# Fitting an antibody to a Novosphingobium monooxygenase

An arginine, long and positively charged, sits on a loop beside a helical stretch of the target, an antibiotic biosynthesis monooxygenase from Novosphingobium. An antibody Fv reaches across both features with its heavy chain (HC) and light chain (LC).

Target: MILVIGTFRIPPENLALALPLAERVVHATRAEDGCIAYSYAQDLLDPGLIHVSEKWRDRAALDAHFKTAHMQAWITERASLALHDRAIRVFESDEGVAV

Starting Fv: VH: EVQLVESGGGLIQPGGSLRLSCVVSGFTLSNYAMSWIRQAPGKGLEWVSVILGTGITRYADSVKGRFTISRDSSQNTLYLQMNSLRAEDTAVYYCARLLGGDTAWGQGTLVTVSS VL: DIQMTQSPSPLSASVGDRVTITCQASQDIIRALNWYQQKPGKAPKLLIHDASSLQAGVPSRFSGSGSGTDFTFTISSLQPEDIATYYCQQLDYLPFTFGGGTKVEIK

Computed backbone of the complex, before any changes:
């Protein structure tokens, strides 16, 4: 199982333009085969800081995700709206245990 | 089938204006980000401008304030209005949809800016 | 702007040789990198997107690898039809800058 965890930043002047585009990529990605969880969330104390939490069945599912038209469109859109300071890491993991 | 066809290139004097067109087929233009990319003779590739599906535009610093990217969705046509042309704007201009494995380029149109 | 430093700038090799081209970004671009082939008088042709994803219809002798700042493009066995100029392009931040190009010639 693959976990993708991190953050990125949206400039304040671009928040209203970026959030609908982010919502669209999240919706399309949640429908992909092998996507277990996919979420972007605004930080409670820093509205320009976006938290990323993803869970994928395997590496092949994550690699296929990057080939999708919706992800490739998002790459251009986020660059054009100056999304920056991406600090995102990929982890191999088991399912974990409930707490 | 996806196709992009540029036109409107030619010879123009410094300070002049020219409008490039890119007619697309096989996709709805307004659903995608569209770029102009140029290549000076014997030189490398330079990104020039983008228009997003939302209508948001961005420009390279070298053309900001002089060039305007636009589109006509009813004609499936992308435009580049080039004003205050300089000799260093001489290039082949490509329109492109930069979309991962679905990336598509036109064949380019030559703009020559010379006295 | 992100500077893309591509090397070697010109390259001569023999048919059947392994050819390696590198591209270094001035900052972390993760895997947002394309590789193009361009022949004289033609538009660039996408070979590899997202650093390592081979375009449909592109021969398997072409490959890409890397992440972060250091990227490698490889032709495992150079063919005569591979004579071209090769470019990398980053797609992480505007402007979407290109490397300077590597002209590959048969010696």
């Amino acid at each position: 199982m693959i976990l993708v965890i991190g953050t990125f930043r949206i400039p304040p002047e671009n928040l209203a333009l970026a959030l609908p585009l982010a919502e669209r990529v999240v919706h399309a990605t949640r429908a992909e085969d092998g996507c277990i969880a996919y979420s972007y969330a605004q930080d409670l104390l820093d509205p320009g800081l976006i938290h990323v939490s993803e869970k994928w069945r395997d590496r092949a599912a994550l690699d296929a995700h990057f080939k999708t038209a919706h992800m490739q469109a998002w790459i251009t859109e986020r660059a054009s709206l100056a999304l920056h300071d991406r600090a995102i890491r990929v982890f191999e993991s088991d399912e974990g245990v409930a707490v | 089938e996806v196709q992009l066809v540029e036109s409107g290139g030619g010879l123009i004097q410094p300070g002049g204006s020219l409008r490039l067109s890119c007619v697309v087929s096989g996709f709805t233009l307004s659903n995608y980000a569209m770029s102009w990319i140029r290549q000076a003779p014997g030189k490398g590739l330079e990104w020039v401008s983008v228009i997003l599906g939302t209508g948001i535009t961005r420009y390279a610093d070298s053309v900001k304030g002089r060039f305007t990217i636009s589109r006509d969705s009813s004609q499936n046509t992308l435009y580049l209005q080039m004003n205050s042309l300089r000799a260093e704007d001489t290039a082949v201009y490509y329109c492109a949809r930069l979309l991962g494995g679905d990336t598509a380029w036109g064949q380019g149109t030559l703009v020559t800016v010379s006295s | 702007d992100i500077q893309m430093t591509q090397s070697p700038s010109p390259l001569s090799a023999s048919v059947g040789d392994r050819v390696t081209i590198t591209c270094q970004a001035s900052q972390d671009i993760i895997r947002a990198l394309n590789w193009y082939q361009q022949k004289p008088g033609k538009a660039p042709k996408l070979l590899i997107h997202d650093a390592s994803s081979l375009q449909a219809g592109v021969p398997s002798r072409f490959s890409g690898s890397g992440s972060g700042t250091d990227f490698t493009f490889t032709i495992s066995s150079l063919q005569p039809e591979d004579i071209a100029t090769y470019y990398c392009q980053q797609l992480d931040y505007l402007p979407f800058t290109f490397g300077g190009g590597t002209k590959v010639e048969i010696k």

All structures here are predicted, and every binding outcome is computed from them rather than measured. Numbering is sequential along each chain. Antibody residues carry HC or LC, and unprefixed residues belong to the target. Each variant is built on and compared with the parent, the best design so far.

## HC D102F + LC L91W

Modelled with the target, this variant appears to be a weaker binder. In the parent, HC Asp102 (CDR-H3) only grazes Ala69, and LC Leu91 (CDR-L3) grazes Ile75 and Ala79. With two aromatic rings in their place, no reliable pose emerges, so the parent stays.

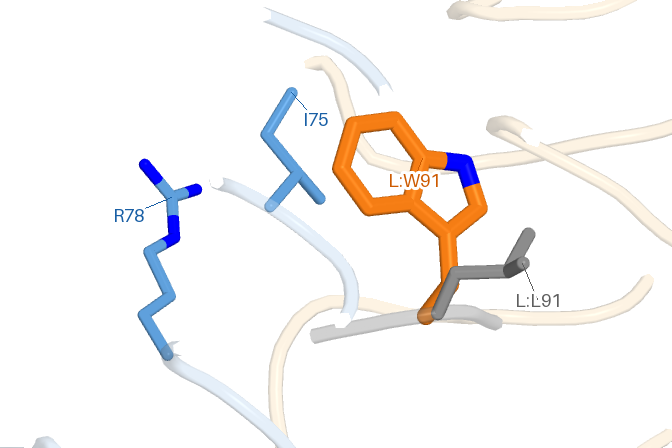
LC L91W near Ile75 and Arg78, with the old side chain gray, the new one orange and target residues blue. These views use one predicted model apiece and draw its polar contacts as dashes; a bond that most other predictions lack is treated as absent in the text.

## HC I56E + LC Y93R

The predicted outcome against the parent is a loss. HC Ile56 (CDR-H2) rests on Leu17, and LC Tyr93 (CDR-L3) on His84. Charged side chains may suit these packing roles poorly, though the variant's placement is too uncertain to tell.

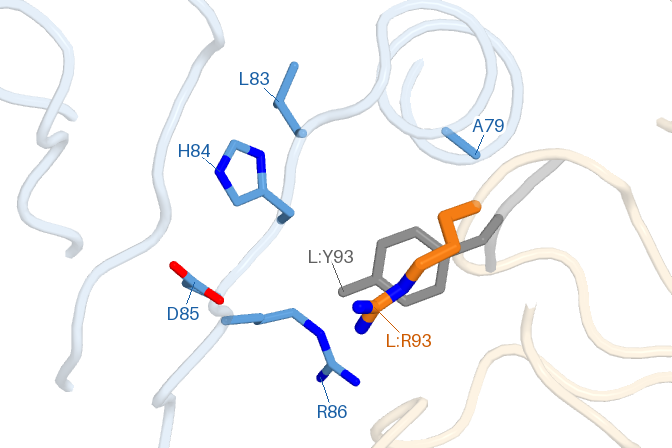
LC Y93R beside Ala79 and the loop from Leu83 to Arg86.

## HC L52F + LC R31Y + LC L94F

With these mutations, predicted binding is weaker. HC Leu52 (CDR-H2) lies against Glu77 and Ser80, and LC Leu94 (CDR-L3) against Ala79 and Ser80, while LC Arg31 (CDR-L1) sits near the like-charged Arg59. The rings may crowd the helix, but there is no dependable pose to check.

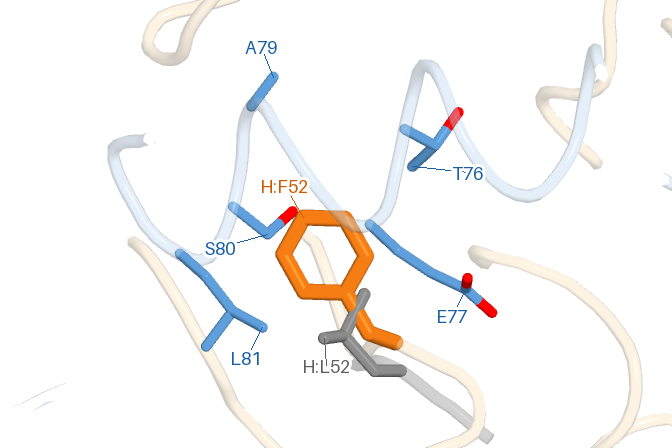
HC L52F near Glu77 and Ser80, with the variant overlaid on the parent's pose.

## LC F96W

This variant's predicted grip is much tighter, and it becomes the parent. LC Trp96 in CDR-L3 packs against Thr76 and Ala79, just as the phenylalanine did. Small target side chains leave room for a large partner, and the broader indole ring probably covers them more fully.

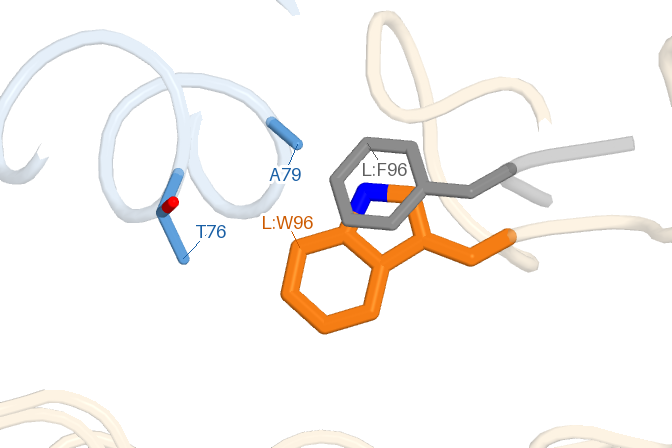
LC F96W against Thr76 and Ala79.

## HC T54D + HC L99Q

The modelled interface is less stable, and the pair is dropped. HC Gln99 (CDR-H3) keeps the leucine's contacts with Gln72 and Ala73. In CDR-H2, HC Thr54 packs on Pro20, whereas the aspartate merely brushes Leu21. That lost packing may contribute.

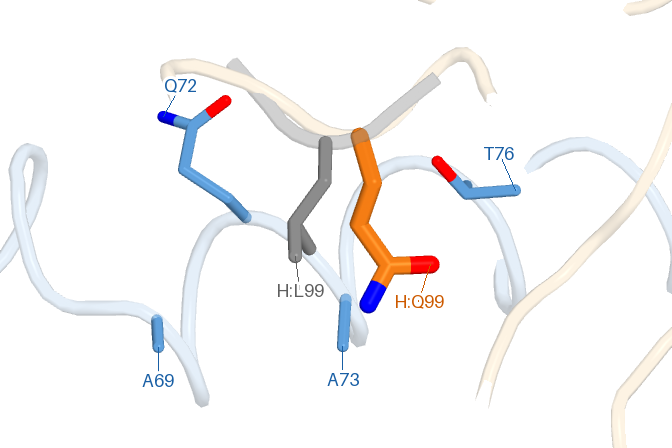
HC L99Q among Ala69, Gln72, Ala73 and Thr76.

## LC D92M + LC L94M

This variant is predicted to lose much of its affinity. LC Asp92 in CDR-L3 forms a salt bridge with Arg86, which neutral methionine cannot reproduce. The leucine over Ala79 and Ser80 changes too, and the complex no longer settles convincingly.

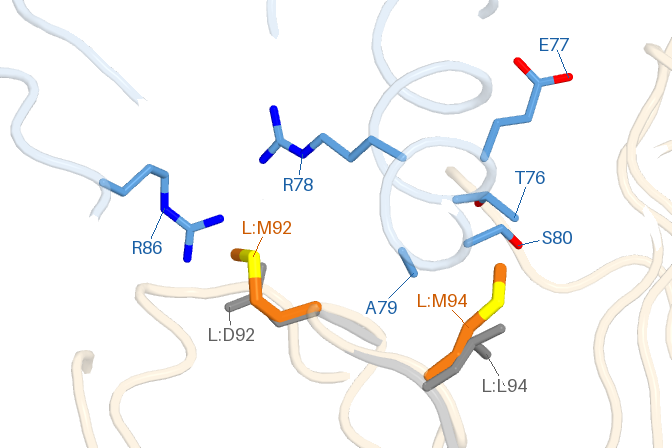
LC D92M + LC L94M near Ala79, Ser80 and Arg86, overlaid on the parent's pose.

## LC D92A

In the model, this variant looks like a far weaker binder. Alanine removes the carboxylate facing Arg86, and again no trustworthy pose results. Because this mutation stands alone, it suggests that the acid at LC 92 anchors the interface.

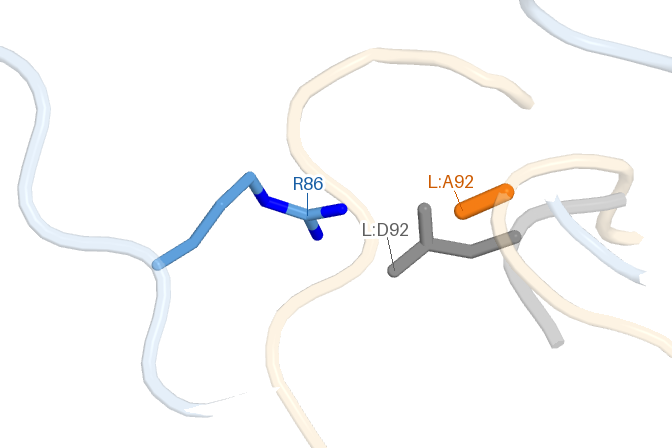
LC D92A opposite Arg86, overlaid on the parent's pose.

## HC N31R + HC A33N + HC G100Y

The computed outcome is a large loss. The parent's contacts here are faint: HC Asn31 with Arg24 and HC Ala33 with Thr76 and Glu77 in CDR-H1, and HC Gly100 with Gln72 in CDR-H3. All three side chains grow, and the pose becomes uncertain. A faint contact need not mean spare room.

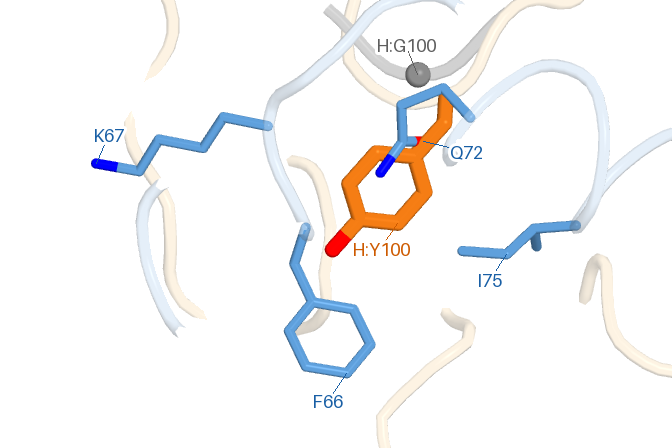
HC G100Y near Phe66, Lys67, Gln72 and Ile75, overlaid on the parent's pose.

## HC D102E + LC D92E

With both acids lengthened, predicted binding is stronger, and the variant becomes the parent. HC 102 has no consistent target contact before or after. LC Glu92 pairs with Arg78, where the aspartate paired with Arg86. Keeping the charge while extending its reach may help, although the two mutations are not tested separately.

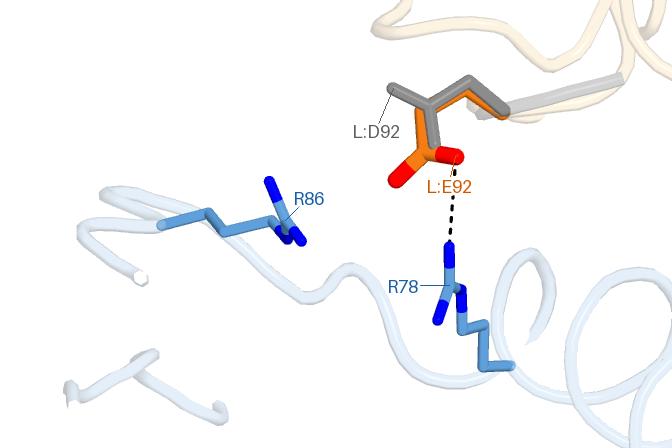
LC D92E with Arg78 and Arg86.

## HC L98D + HC L99P

The modelled grip is looser, so the parent stays. In CDR-H3, the backbone of HC Leu98 hydrogen-bonds to Thr76, and the aspartate also bonds to that residue. HC Pro99 gives up the leucine's packing on Ala73 and only skims Thr76. Proline may constrain the loop unfavorably, and added LC contacts with His84 and Arg86 do not compensate.

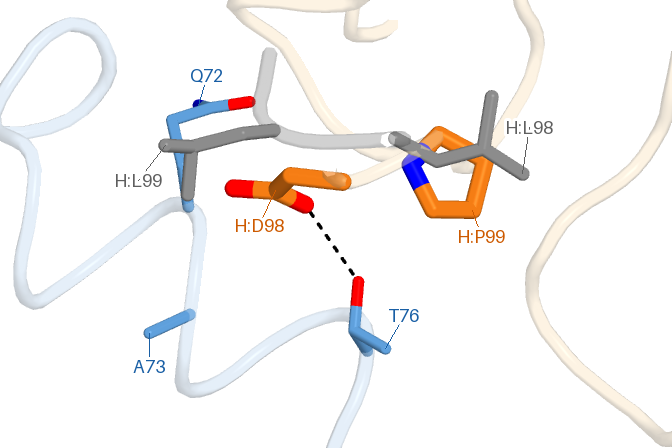
HC L98D + HC L99P near Gln72, Ala73 and Thr76, with the parent overlaid on the variant's pose.

## HC L99Q + LC A32V

The interface is predicted to be more stable, and both mutations carry forward. HC Gln99 retains the packing on Ala73. In CDR-L1, LC Ala32 has no regular partner, but valine reaches Ile75, a natural hydrophobic match. Since HC L99Q also appears in an earlier losing pair, the valine is the likelier contributor, though this is unproven.

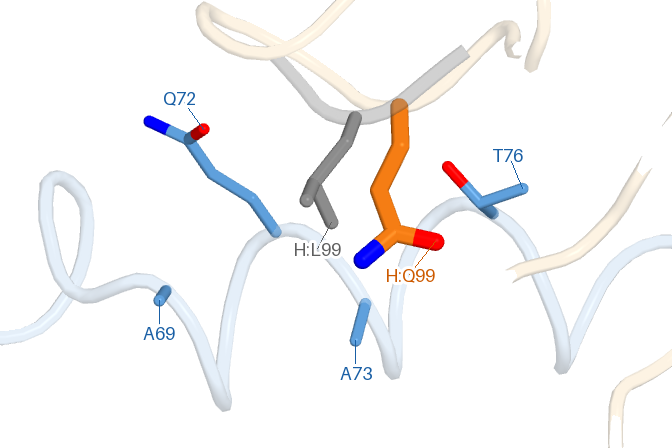
HC L99Q beside Ala69, Gln72, Ala73 and Thr76.

## LC R31F

This variant suffers a large drop in predicted affinity and is discarded. LC Arg31 makes no lasting contact in the parent, while the phenylalanine packs on Phe66. Contacts with Gln72 and Thr76 appear elsewhere as well. These gains do not explain the loss.

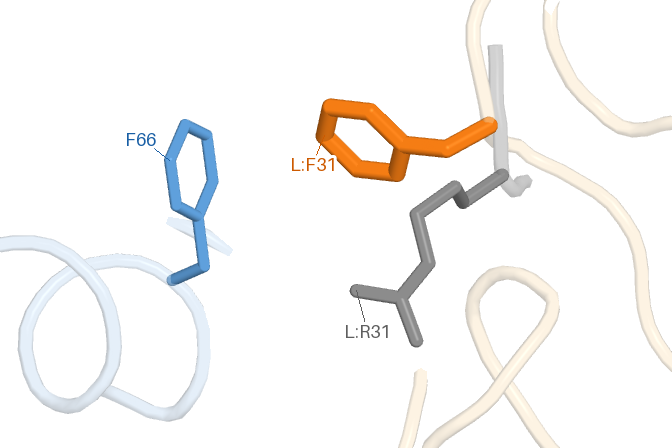
LC R31F next to Phe66.

## HC T54E

This variant seems no different as a binder in the model, and the parent is kept. HC Thr54 lightly touches Leu21 and Arg24. Glutamate packs on Leu21 and forms a salt bridge with Arg24, but also approaches the negative Glu77. Attraction and repulsion may cancel.

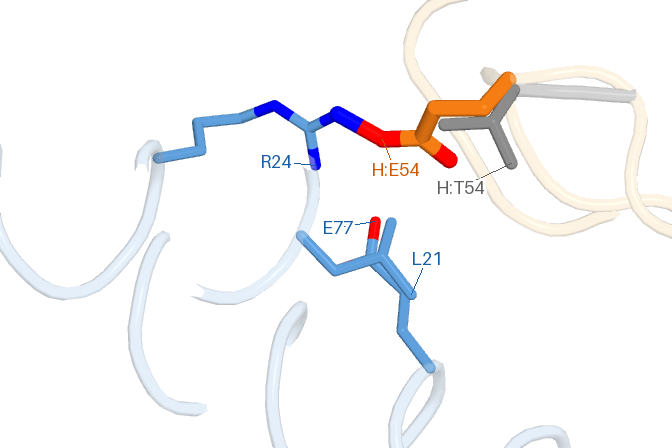
HC T54E among Leu21, Arg24 and Glu77.

## HC L52V + HC G55V + LC I30D

The predicted outcome is a gain, making this the new parent. HC Val52 keeps Glu77 and Ser80 and adds Leu21, while HC Val55, also in CDR-H2, brushes Leu17 where glycine had no steady partner. In CDR-L1, LC Asp30 preserves the isoleucine's packing on Arg86 and adds a salt bridge.

LC Glu92 now pairs with Arg86 too, and LC Tyr93 packs on His84, though LC Leu94 loses Ser80. Better charge matching and closer packing are both plausible causes.

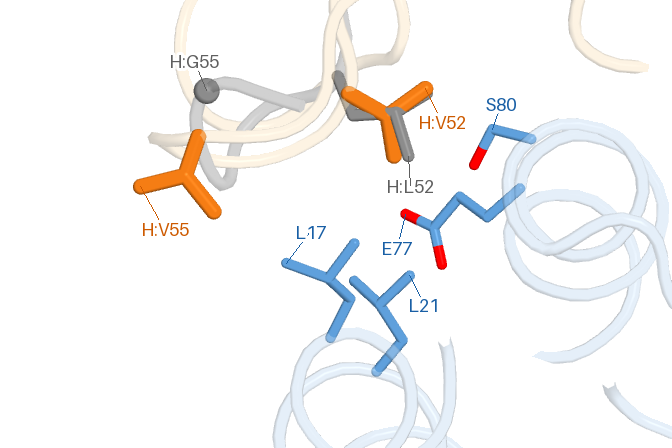
HC L52V + HC G55V near Leu17, Leu21, Glu77 and Ser80.

## HC V52L + HC Q99L + LC E92D

With these three starting residues restored, predicted binding is far weaker. HC Leu52 keeps only Glu77, losing Leu21 and Ser80. HC Leu99 still meets Gln72 and Ala73, and LC Asp92 still bridges Arg78 and Arg86.

Elsewhere, LC Asp30 loses Arg86, LC Arg31 nears Arg59, and the backbone bond to Gln72 moves from HC Gly101 to HC Gly100. The whole Fv may sit differently, so no single reversion can be blamed.

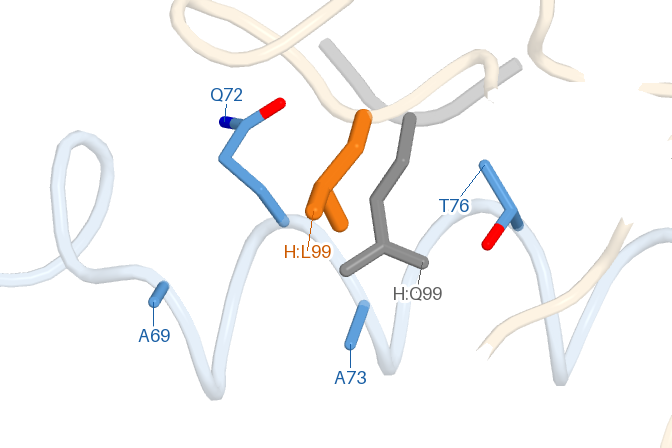
HC Q99L near Ala69, Gln72, Ala73 and Thr76.

## HC V52Q + LC Y93H

The predicted grip is looser than the parent's. HC Gln52 hydrogen-bonds to Ser80 and the Glu77 backbone but loses the valine's packing on Leu21 and Ser80. LC His93 stays against His84. Polar groups must shed water to bind, so the new bonds may not repay the lost packing.

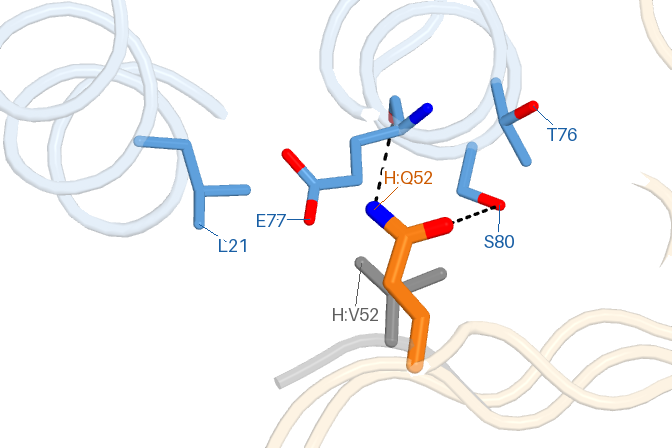
HC V52Q among Leu21, Thr76, Glu77 and Ser80.

## HC V52A + LC V32Y

The computed interface is less stable, and the parent stands. HC Ala52 loses Leu21 and scarcely reaches Glu77 and Ser80. LC Tyr32 keeps Ile75, adds Arg86 and hydrogen-bonds to Arg78, but LC Glu92 loses its bridge to Arg78 and HC Gly101 its bond to Gln72. One side chain may be too small and the other intrusive.

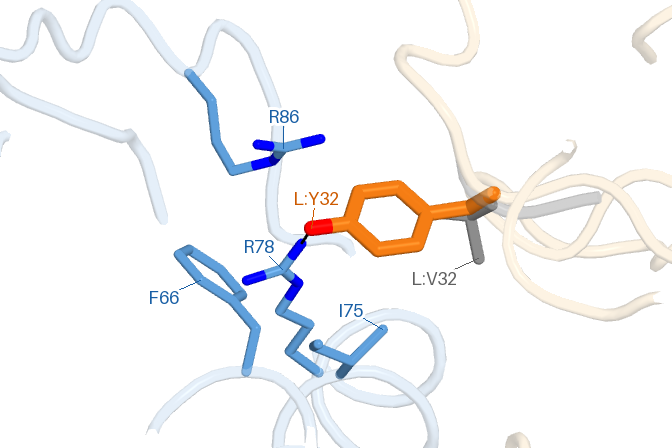
LC V32Y among Phe66, Ile75, Arg78 and Arg86.

## What this target wants

The best design combines HC L52V + G55V + L99Q + D102E with LC I30D + A32V + D92E + F96W. Its interface is confidently modelled, and its predicted binding is far stronger than that of the starting Fv.

Final Fv: VH: EVQLVESGGGLIQPGGSLRLSCVVSGFTLSNYAMSWIRQAPGKGLEWVSVIVGTVITRYADSVKGRFTISRDSSQNTLYLQMNSLRAEDTAVYYCARLQGGETAWGQGTLVTVSS VL: DIQMTQSPSPLSASVGDRVTITCQASQDIDRVLNWYQQKPGKAPKLLIHDASSLQAGVPSRFSGSGSGTDFTFTISSLQPEDIATYYCQQLEYLPWTFGGGTKVEIK

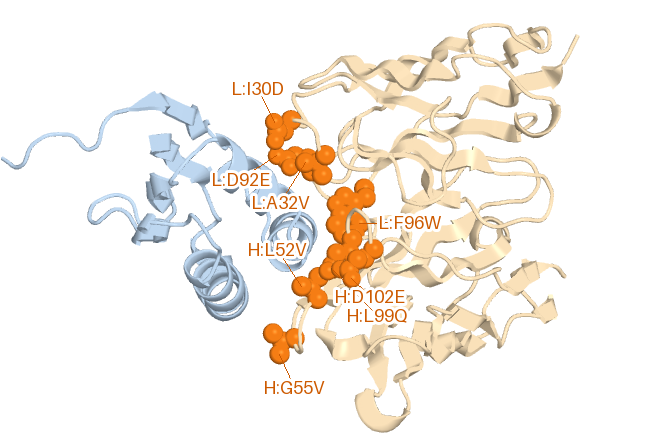
The final complex, with the target pale blue, the Fv pale orange and mutated side chains as orange spheres.

The predictions favor tryptophan at LC 96, over Thr76 and Ala79, and an acid at LC 92. These have the clearest support, since each position is tested alone. In the best design, LC Glu92 pairs with Arg78 and Arg86, and LC Asp30 offers Arg86 another negative charge.

With less certainty, they favor compact hydrophobic side chains at HC 52 and LC 32, where valines meet Leu21 and Ile75. The surrounding contacts are worth preserving: HC Ile56 on Leu17, HC Arg58 on Ser80, LC Tyr93 on His84, LC Leu94 on Ala79, and the CDR-H3 backbone bonds to Gln72 and Thr76.

The models argue against neutralizing LC 92 or placing phenylalanine at LC 31. Variants that enlarge several side chains at once, or put proline at HC 99, also fare poorly. Extra contacts alone do not ensure better predicted binding, so judge each alongside what it displaces and the charges nearby.